# Fitting a nanobody to an acidic and aromatic site on a DUF4537 protein

This site on a DUF4537 domain-containing protein from an Acidobacteriota bacterium mixes carboxylates with aromatic and aliphatic side chains. The chemical problem is to cover the greasy surfaces without stripping water from charges that then have no partner. All structures and outcomes here are computed, from comparisons of predicted interfaces, and none is measured.

The target: MPAKAEFKPKAGDRVLAEWGSETFEEATIKSVEGGKAQVVFGDNSENSVKLPEEVMPIPSTAIKVAPGDYVLGQYPFQKAMWIGGRVNSANGATVNIKFSNTDADSDVPADKVVKAPDYMIPAIKKDLNQ

The starting nanobody: QVQLQESGGGLVQPGGSLRLSCAASGSTSGIRTMGWYRQAPGKQREQVATIGALGVTDYADSVKGRFTISRDNAKNTVYLQMNSLKPEDTAVYYCNAFWRKDDGTLAVSWGQGTQVTVSS

Backbone model:
């Protein structure tokens, strides 16, 4: 389906880029070459990420999620980081997410949540002992 | 696992200064970002200041120009110098650290908090 047809990242774009096995972080595309993008994160560190799967647009609209869904949610205490977790509840405006077994669950605005990429779900499940 | 211990809180008069310290121990090699957050009674916890491993800082508007975060990477310790303190700075101050586990997953550690009270 054409769900990704309009997303062609280029230098200067603000995106979410893979930072870890269950984490995307807001970044700027520095360059695109050979199926990869060089990105710059807010702390000026850089990484090379694979296209298309390791970059996504920063969402602008709320998604519908249900308890038990695996998502990336904007972490309230470091908003550049979008971290994998499991939905506990959602009320249309706010999604309560379990980000870890060792920290309190957090409320995240519904327009700051995306479905977790399929390839990340095993790591999220492992981190949450699922 | 990264453990965090805050110190330096206390009672101070308006206009005074305090310096908070947060020492990290345990699996500290993967620490990327450390920061200070605060929670006043009846309010949500809010960011005060953060500092990355390369020294990039970010401050809440309410503390800009009065508070300074710094980091000693050799000691895995961050400091918050708080000058020109106001009654509205009264809160429990928490340190946190974002760090990467050996398997590449992100972890967040929080300290227990230290009380700062600004009162006449």
């Amino acid at each position: 389906m054409p769900a990704k047809a309009e997303f062609k990242p280029k230098a200067g774009d603000r995106v979410l880029a893979e930072w870890g096995s269950e984490t995307f972080e807001e970044a700027t595309i520095k360059s695109v070459e050979g199926g990869k993008a060089q990105v710059v994160f807010g702390d000026n560190s850089e990484n090379s990420v694979k296209l298309p799967e390791e970059v996504m647009p920063i969402p602008s609209t709320a998604i519908k999620v249900a308890p038990g869904d695996y998502v990336l949610g904007q972490y309230p205490f470091q908003k550049a980081m979008w971290i994998g977790g499991r939905v506990n509840s959602a009320n249309g405006a706010t999604v309560n997410i379990k980000f870890s077994n060792t920290d309190a669950d957090s409320d995240v605005p519904a327009d700051k949540v995306v479905k977790a990429p399929d390839y990340m779900i095993p790591a999220i499940k492992k981190d949450l002992n699922q | 696992q990264v453990q965090l211990q805050e110190s330096g809180g206390g009672l101070v008069q308006p206009g005074g200064s305090l310096r908070l310290s947060c020492a990290a121990s345990g699996s500290t090699s993967g620490i990327r970002t450390m920061g200070w957050y605060r929670q006043a009674p009846g309010k949500q916890r809010e960011q005060v200041a953060t500092i990355g491993a390369l020294g990039v800082t970010d401050y809440a508007d309410s503390v800009k120009g009065r508070f300074t975060i710094s980091r000693d990477n050799a000691k895995n310790t961050v400091y918050l110098q708080m000058n020109s303190l106001k009654p509205e700075d009264t809160a429990v101050y928490y340190c946190n650290a974002f760090w990467r586990k050996d398997d590449g997953t992100l972890a967040v550690s929080w300290g227990q908090g230290t009380q700062v009270t600004v009162s006449s």

Numbering runs sequentially along each chain, with no antibody scheme. The starting nanobody is the first incumbent, meaning the best design so far, and it has no reliable placement on the target.

## 1. Positions 54 and 56

Lysine in place of Leu54 and arginine in place of Val56, both in CDR2, come out behind in the prediction. Neither this design nor the start docks convincingly, so contacts cannot explain the difference.

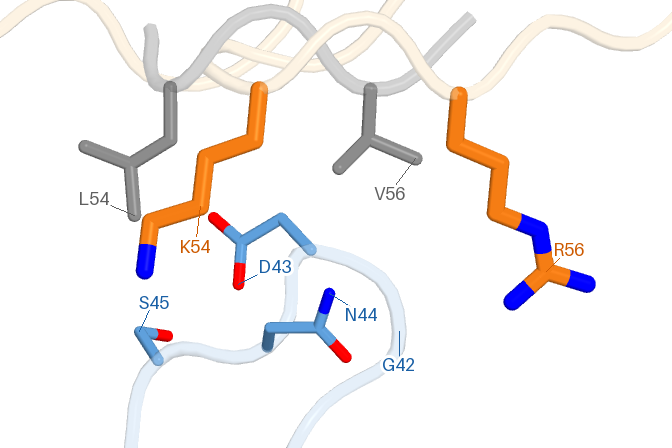
The swaps to Lys54 and Arg56, with old side chains gray, new ones orange, and target residues including Asp43 and Asn44 blue. In every panel, a dashed line is a polar contact in that particular model; only those that persist from model to model count as bonds in the text.

## 2. Positions 32 and 105

Lysine in place of Arg32 in CDR1, with asparagine in place of Thr105 in CDR3, gives a predicted gain and becomes the incumbent. A defined complex appears. Lys32 lies against target Trp19 and forms salt bridges with target Glu25 and Asp43, a natural job for a hydrocarbon stem with a charged tip. Asn105 hydrogen-bonds to target Ser21 and Glu22. Either swap could be responsible.

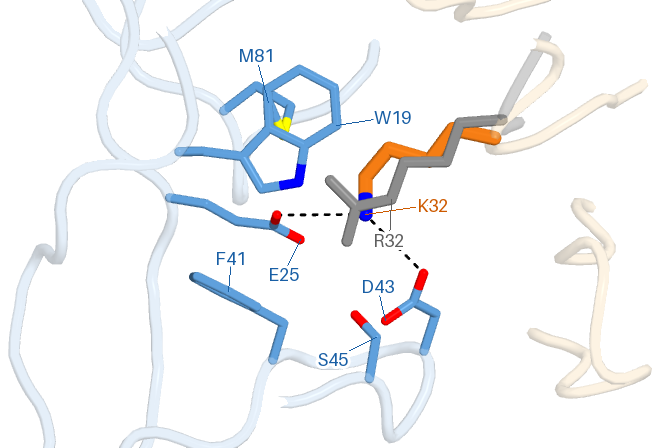
Lysine in place of Arg32, with target Trp19, Glu25 and Asp43.

## 3. Positions 98 and 105

With tryptophan in place of both Phe98 and Asn105 in CDR3, the design falls far behind in the prediction. The incumbent's Phe98 rests against target Tyr75 and Gln78, while its Asn105 supplies hydrogen bonds. The placement now becomes uncertain, perhaps because one or both indoles are too bulky.

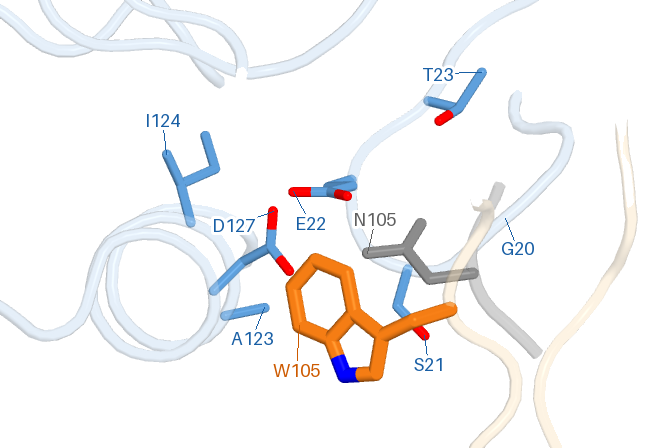
Tryptophan in place of Asn105, with target Ser21, Glu22 and Ala123.

## 4. Positions 100 and 101

Phenylalanine in place of Arg100 and serine in place of Lys101 bring a predicted loss. In the incumbent's CDR3, Arg100 leans on target Trp19 and hydrogen-bonds to its backbone, and Lys101 pairs with target Asp127. The new side chains cannot reproduce that bond and salt bridge, which may be why no clear complex emerges.

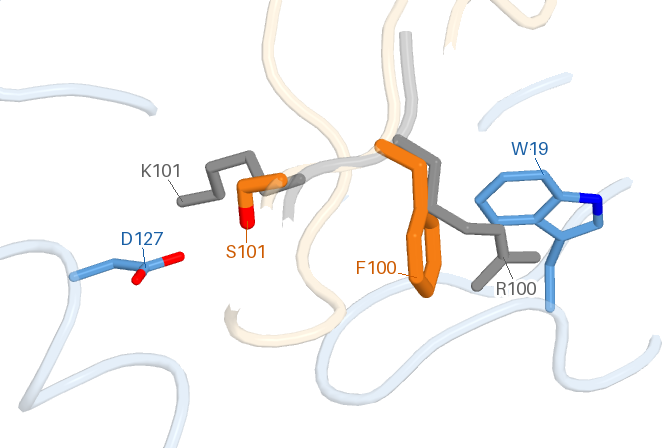
The swaps to Phe100 and Ser101, with target Trp19 and Asp127.

## 5. Positions 32 and 98

Isoleucine in place of Lys32 and leucine in place of Phe98 produce a large predicted loss, with no dependable docking. Isoleucine has no charge to offer target Glu25 and Asp43, and leucine lacks the flat ring that meets target Tyr75. Both changes plausibly cost something.

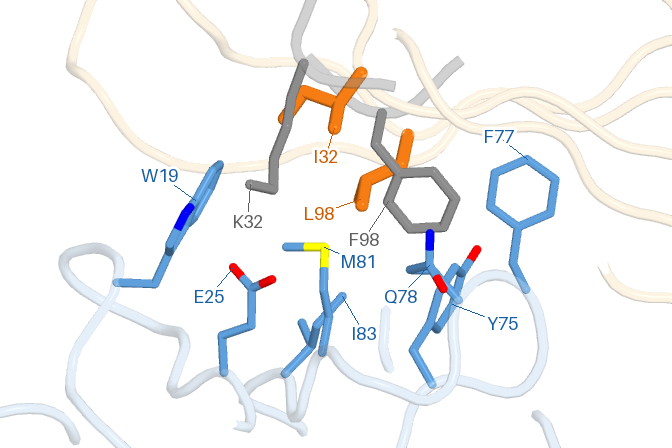
The swaps to Ile32 and Leu98, with target Trp19, Glu25, Tyr75 and Gln78.

## 6. Positions 32 and 101

Arginine in place of Lys32, together with aspartate in place of Lys101, comes out behind in the prediction. The binding geometry is unresolved. Aspartate would put like charges together at target Asp127, and arginine's broad head may suit target Glu25 and Asp43 less well than lysine's compact one.

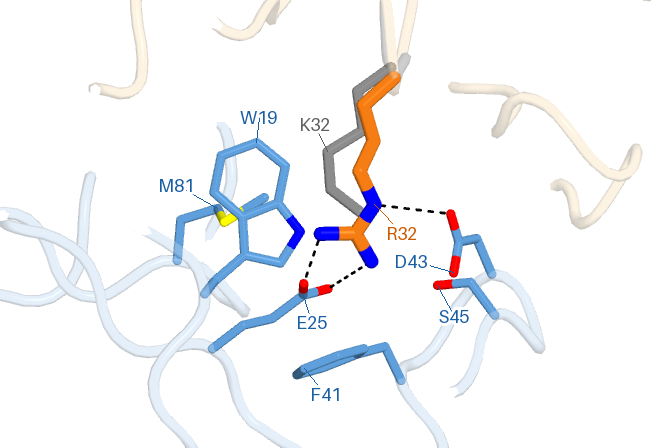
Arginine in place of Lys32, with target Trp19, Glu25 and Asp43.

## 7. Positions 98 and 104

For asparagine in place of Phe98 and serine in place of Gly104, the predicted loss is large and the placement unreliable. A small amide is probably a poor substitute for the ring against target Tyr75 and Gln78. Gly104 only grazes target Trp19 and Gly20, but CDR3 may need its backbone freedom.

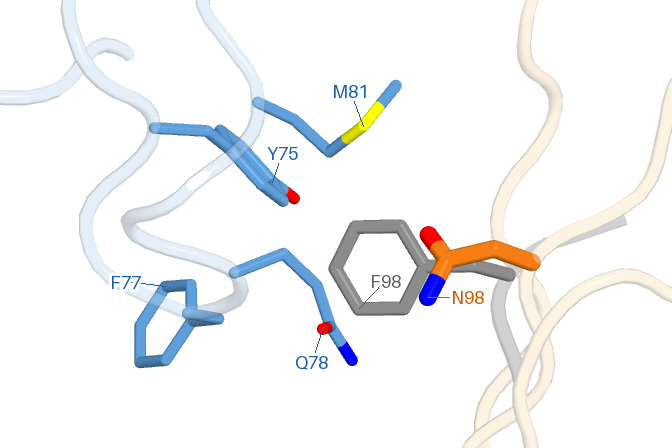
Asparagine in place of Phe98, with target Tyr75, Phe77 and Gln78.

## 8. Positions 98 and 108

Tyrosine in place of both Phe98 and Val108 leaves the prediction about level, and the incumbent stays. Tyr98 keeps the contacts with target Tyr75 and Gln78, suggesting that a six-membered ring fits here. Where Val108 in CDR3 just brushes target Tyr75, Tyr108 settles against it and target Asp103. Binder Gly104 also gains a backbone hydrogen bond to target Ser21, yet the added contacts bring no clear advantage.

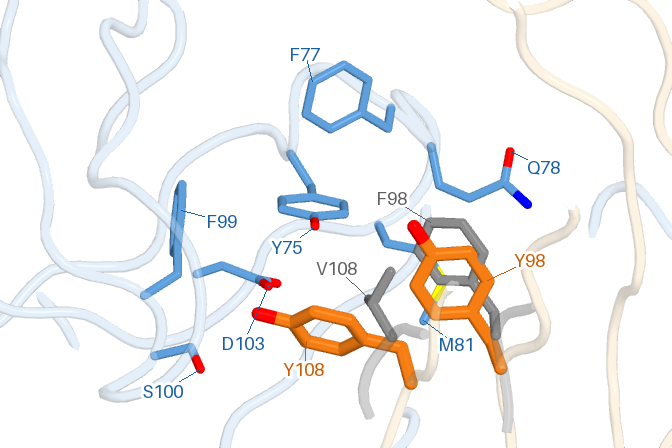
The swaps to Tyr98 and Tyr108, with target Tyr75, Gln78 and Asp103.

## 9. Positions 54 and 56

Aspartate in place of Leu54 and leucine in place of Val56 put the design behind in the prediction, without a trustworthy pose. In the incumbent, Val56 contacts target Asp43 and Leu54 skims it. A new carboxylate could be repelled there, though the longer side chain at 56 may also contribute.

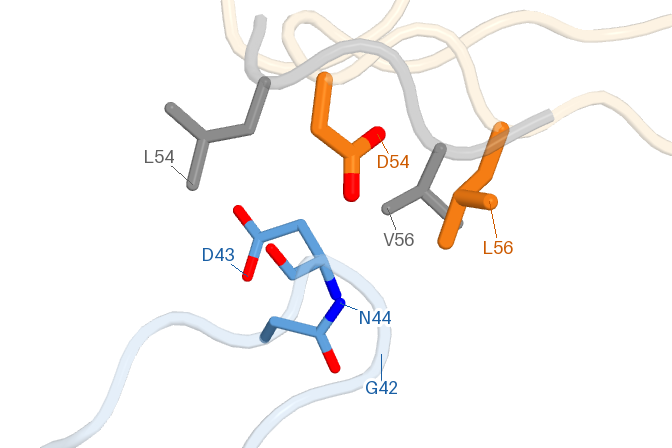
The swaps to Asp54 and Leu56, with target Gly42, Asp43 and Asn44.

## 10. Positions 32 and 100

Asparagine in place of Lys32 plus valine in place of Arg100 gives a large predicted loss. Two long cations lying against target Trp19 become short and neutral, and the complex is no longer well defined. Lost reach and lost pairing with target Glu25 and Asp43 are both likely costs.

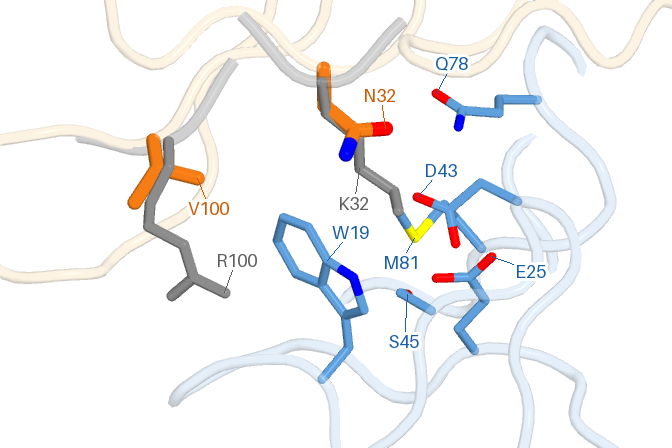
The swaps to Asn32 and Val100, with target Trp19, Glu25 and Asp43.

## 11. Positions 32 and 108

Methionine in place of Lys32 and tyrosine in place of Val108 come out behind in the prediction, with uncertain docking. Methionine approximates lysine's shape but cannot form its salt bridges. Since Tyr108 is tolerated in design 8, albeit with a different partner swap, suspicion falls on the missing charge.

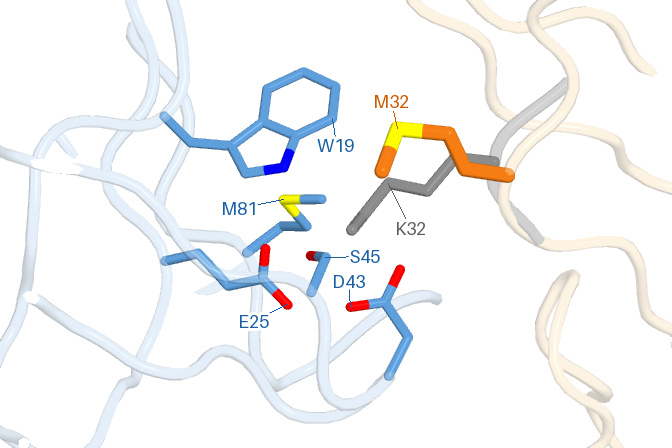
Methionine in place of Lys32, with target Trp19, Glu25 and Asp43.

## 12. Positions 100 and 101

Lysine in place of Arg100 and arginine in place of Lys101 come out ahead in the prediction, and both carry forward. Lys100 keeps the packing and backbone hydrogen bond at target Trp19, and Arg101 keeps the salt bridge to target Asp127. What is new is a main-chain hydrogen bond between binder Gly104 and target Ser21. The loop may sit better, although that bond also appears in design 8 without a gain.

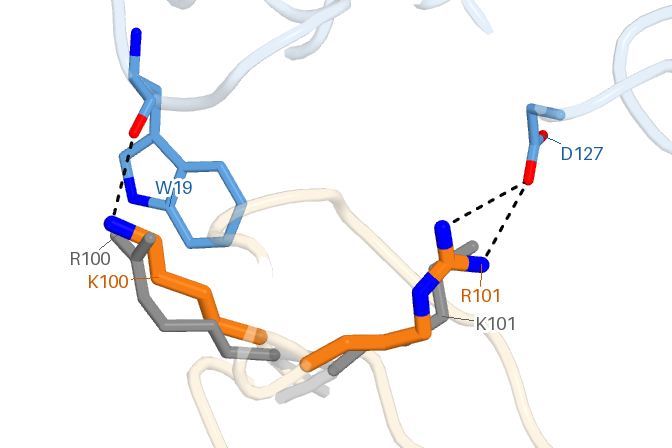
The swaps to Lys100 and Arg101, with target Trp19 and Asp127.

## 13. Positions 56 and 105

With isoleucine in place of Val56 and tyrosine in place of Asn105, the prediction is essentially unchanged, so neither is kept. Tyr105 gives up a hydrogen bond to target Glu22, but spreads over target Ser21, Glu22, Ala123 and Asp127 and bonds to the Ala123 backbone. Ile56 retains target Asn44 but loses Asp43. Binder Lys32 also parts from target Met81, and binder Arg101 from target Asp127, so the changes appear to cancel.

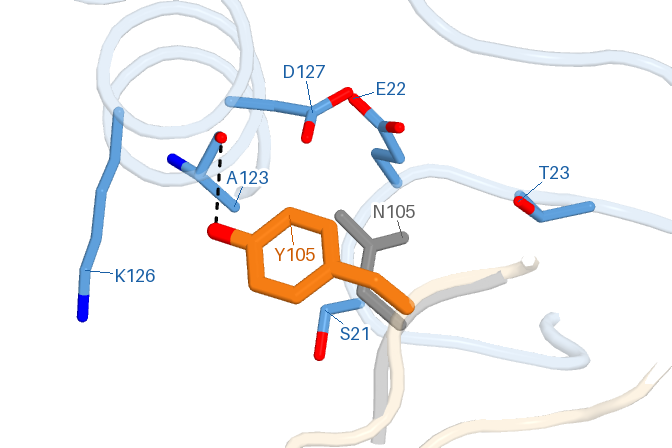
Tyrosine in place of Asn105, with target Ser21, Glu22, Ala123 and Asp127.

## 14. Positions 50 and 104

Serine in place of Thr50 in CDR2 and glutamine in place of Gly104 land far behind in the prediction, with no credible placement. A side chain at 104 may disturb the loop where it bonds to target Ser21. Thr50 has no consistent target contact, but could matter within the nanobody.

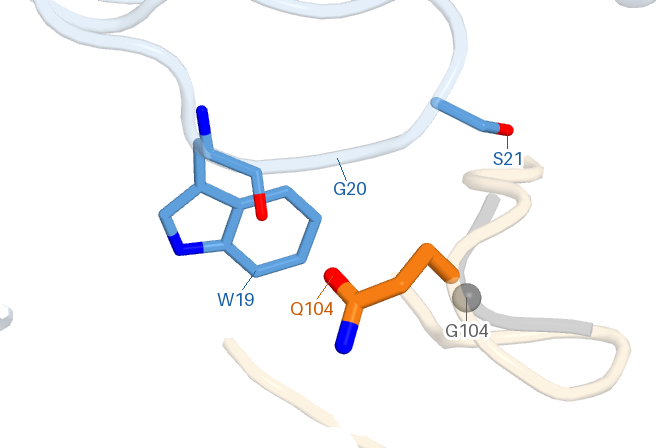
Glutamine in place of Gly104, with target Trp19, Gly20 and Ser21.

## 15. Positions 52 and 106

Serine in place of Gly52 in CDR2 and alanine in place of Leu106 in CDR3 yield a large predicted gain and a new incumbent. Ser52 meets target Asp43, where glycine has no lasting contact. Leu106 covers target Trp19, Met81 and Ile83, whereas Ala106 keeps only Ile83 and adds a hydrogen bond from its backbone to target Glu22.

Elsewhere, binder Phe98 reaches target Trp19, while binder Thr33 touches target Gln78 and framework Tyr37 hydrogen-bonds to it. Trimming the leucine may let the surfaces close together, but its share cannot be separated from the serine's.

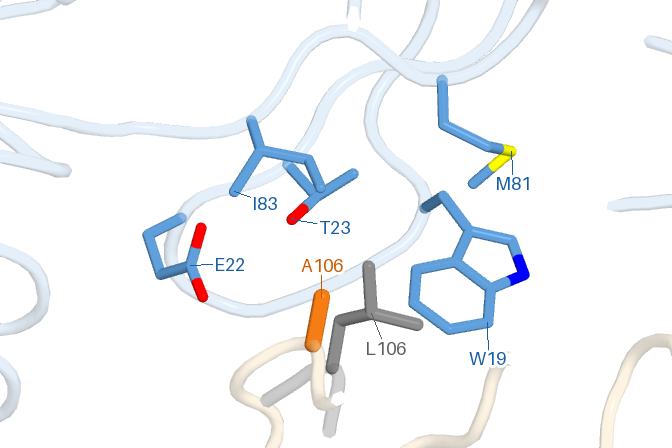
Alanine in place of Leu106, with target Trp19, Glu22, Met81 and Ile83.

## 16. Positions 101 and 106

Leucine in place of Arg101 and proline in place of Ala106 cause a large predicted loss. Leu101 forfeits the salt bridge to target Asp127. Pro106 touches target Glu22 and Ile83, but the backbone bond to Glu22 disappears, consistent with proline's lack of an amide hydrogen. Binder Asp103 loses target Lys126, and binder Asn105 trades its bond to target Ala123 for one to Ser21, suggesting that CDR3 slips away from the target's helix.

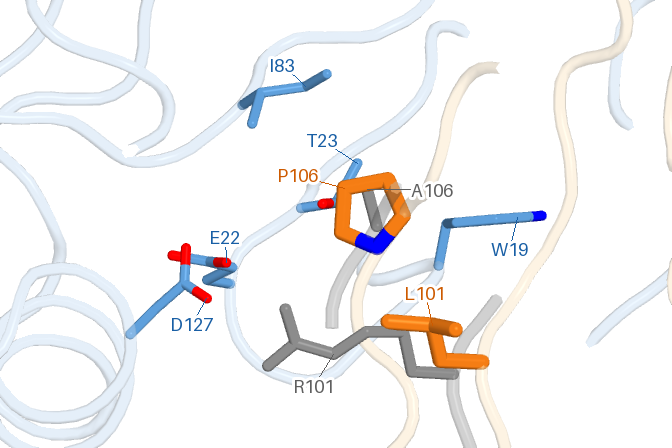
The swaps to Leu101 and Pro106, with target Glu22, Ile83 and Asp127.

## 17. Positions 103 and 104

Glutamine in place of the binder's Asp103 and glutamate in place of Gly104 come out far behind in the prediction. Gln103 loses both the salt bridge to target Lys126 and the backbone bond to target Ser21. Glu104 still bonds to Ser21 through its main chain, and binder Asn105 shifts its bond from target Ala123 to Ser21. Binder Ala106 loses target Glu22 and Ile83, so the disturbance seems to spread along the loop.

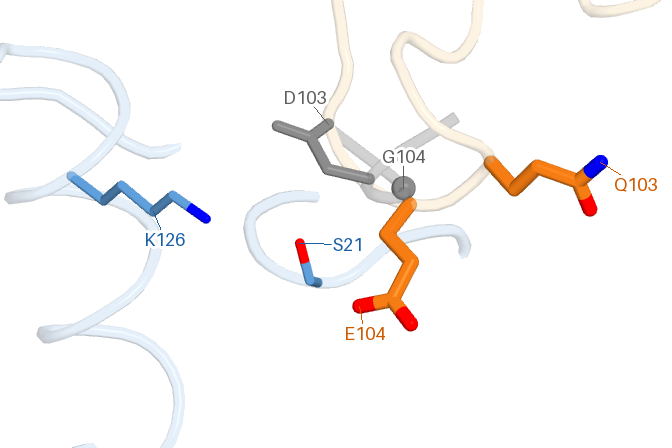
The swaps to Gln103 and Glu104, with target Ser21 and Lys126.

## What this target wants

Design 15 is the best overall, far ahead of the start in the prediction. It carries the swaps to Lys32, Ser52, Lys100, Arg101, Asn105 and Ala106.

Its sequence: QVQLQESGGGLVQPGGSLRLSCAASGSTSGIKTMGWYRQAPGKQREQVATISALGVTDYADSVKGRFTISRDNAKNTVYLQMNSLKPEDTAVYYCNAFWKRDDGNAAVSWGQGTQVTVSS

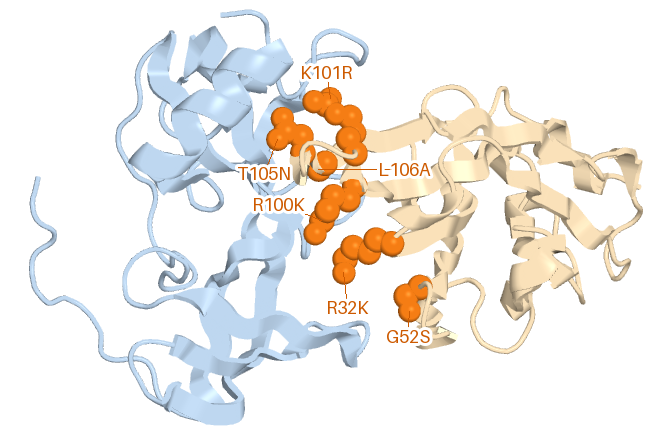
The whole final complex, with the target pale blue, the binder pale orange, and side chains that differ from the start as orange spheres.

The predictions favor long, positive side chains at three binder positions: Lys32 between target Trp19, Glu25 and Asp43, Lys100 along Trp19, and Arg101 at Asp127. Binder Asp103 supplies the opposite charge for target Lys126.

They also favor a six-membered aromatic ring at 98, where phenylalanine contacts target Trp19, Tyr75, Gln78, Met81 and Ile83. Nearby, the framework's Tyr37, Arg45 and Trp110 gather around target Phe77. Small residues at 104 and 106 go with main-chain bonding to target Ser21 and Glu22, and the neutral Ser52, Leu54 and Val56 cover the target from Asp43 to Ser45.

Because the swaps come in pairs, the warnings are inferences. The predictions argue against removing the charges at 32, 100, 101 or 103, putting tryptophan or a nonaromatic residue at 98, adding charge at 54 or 56, replacing Gly104, or placing proline at 106.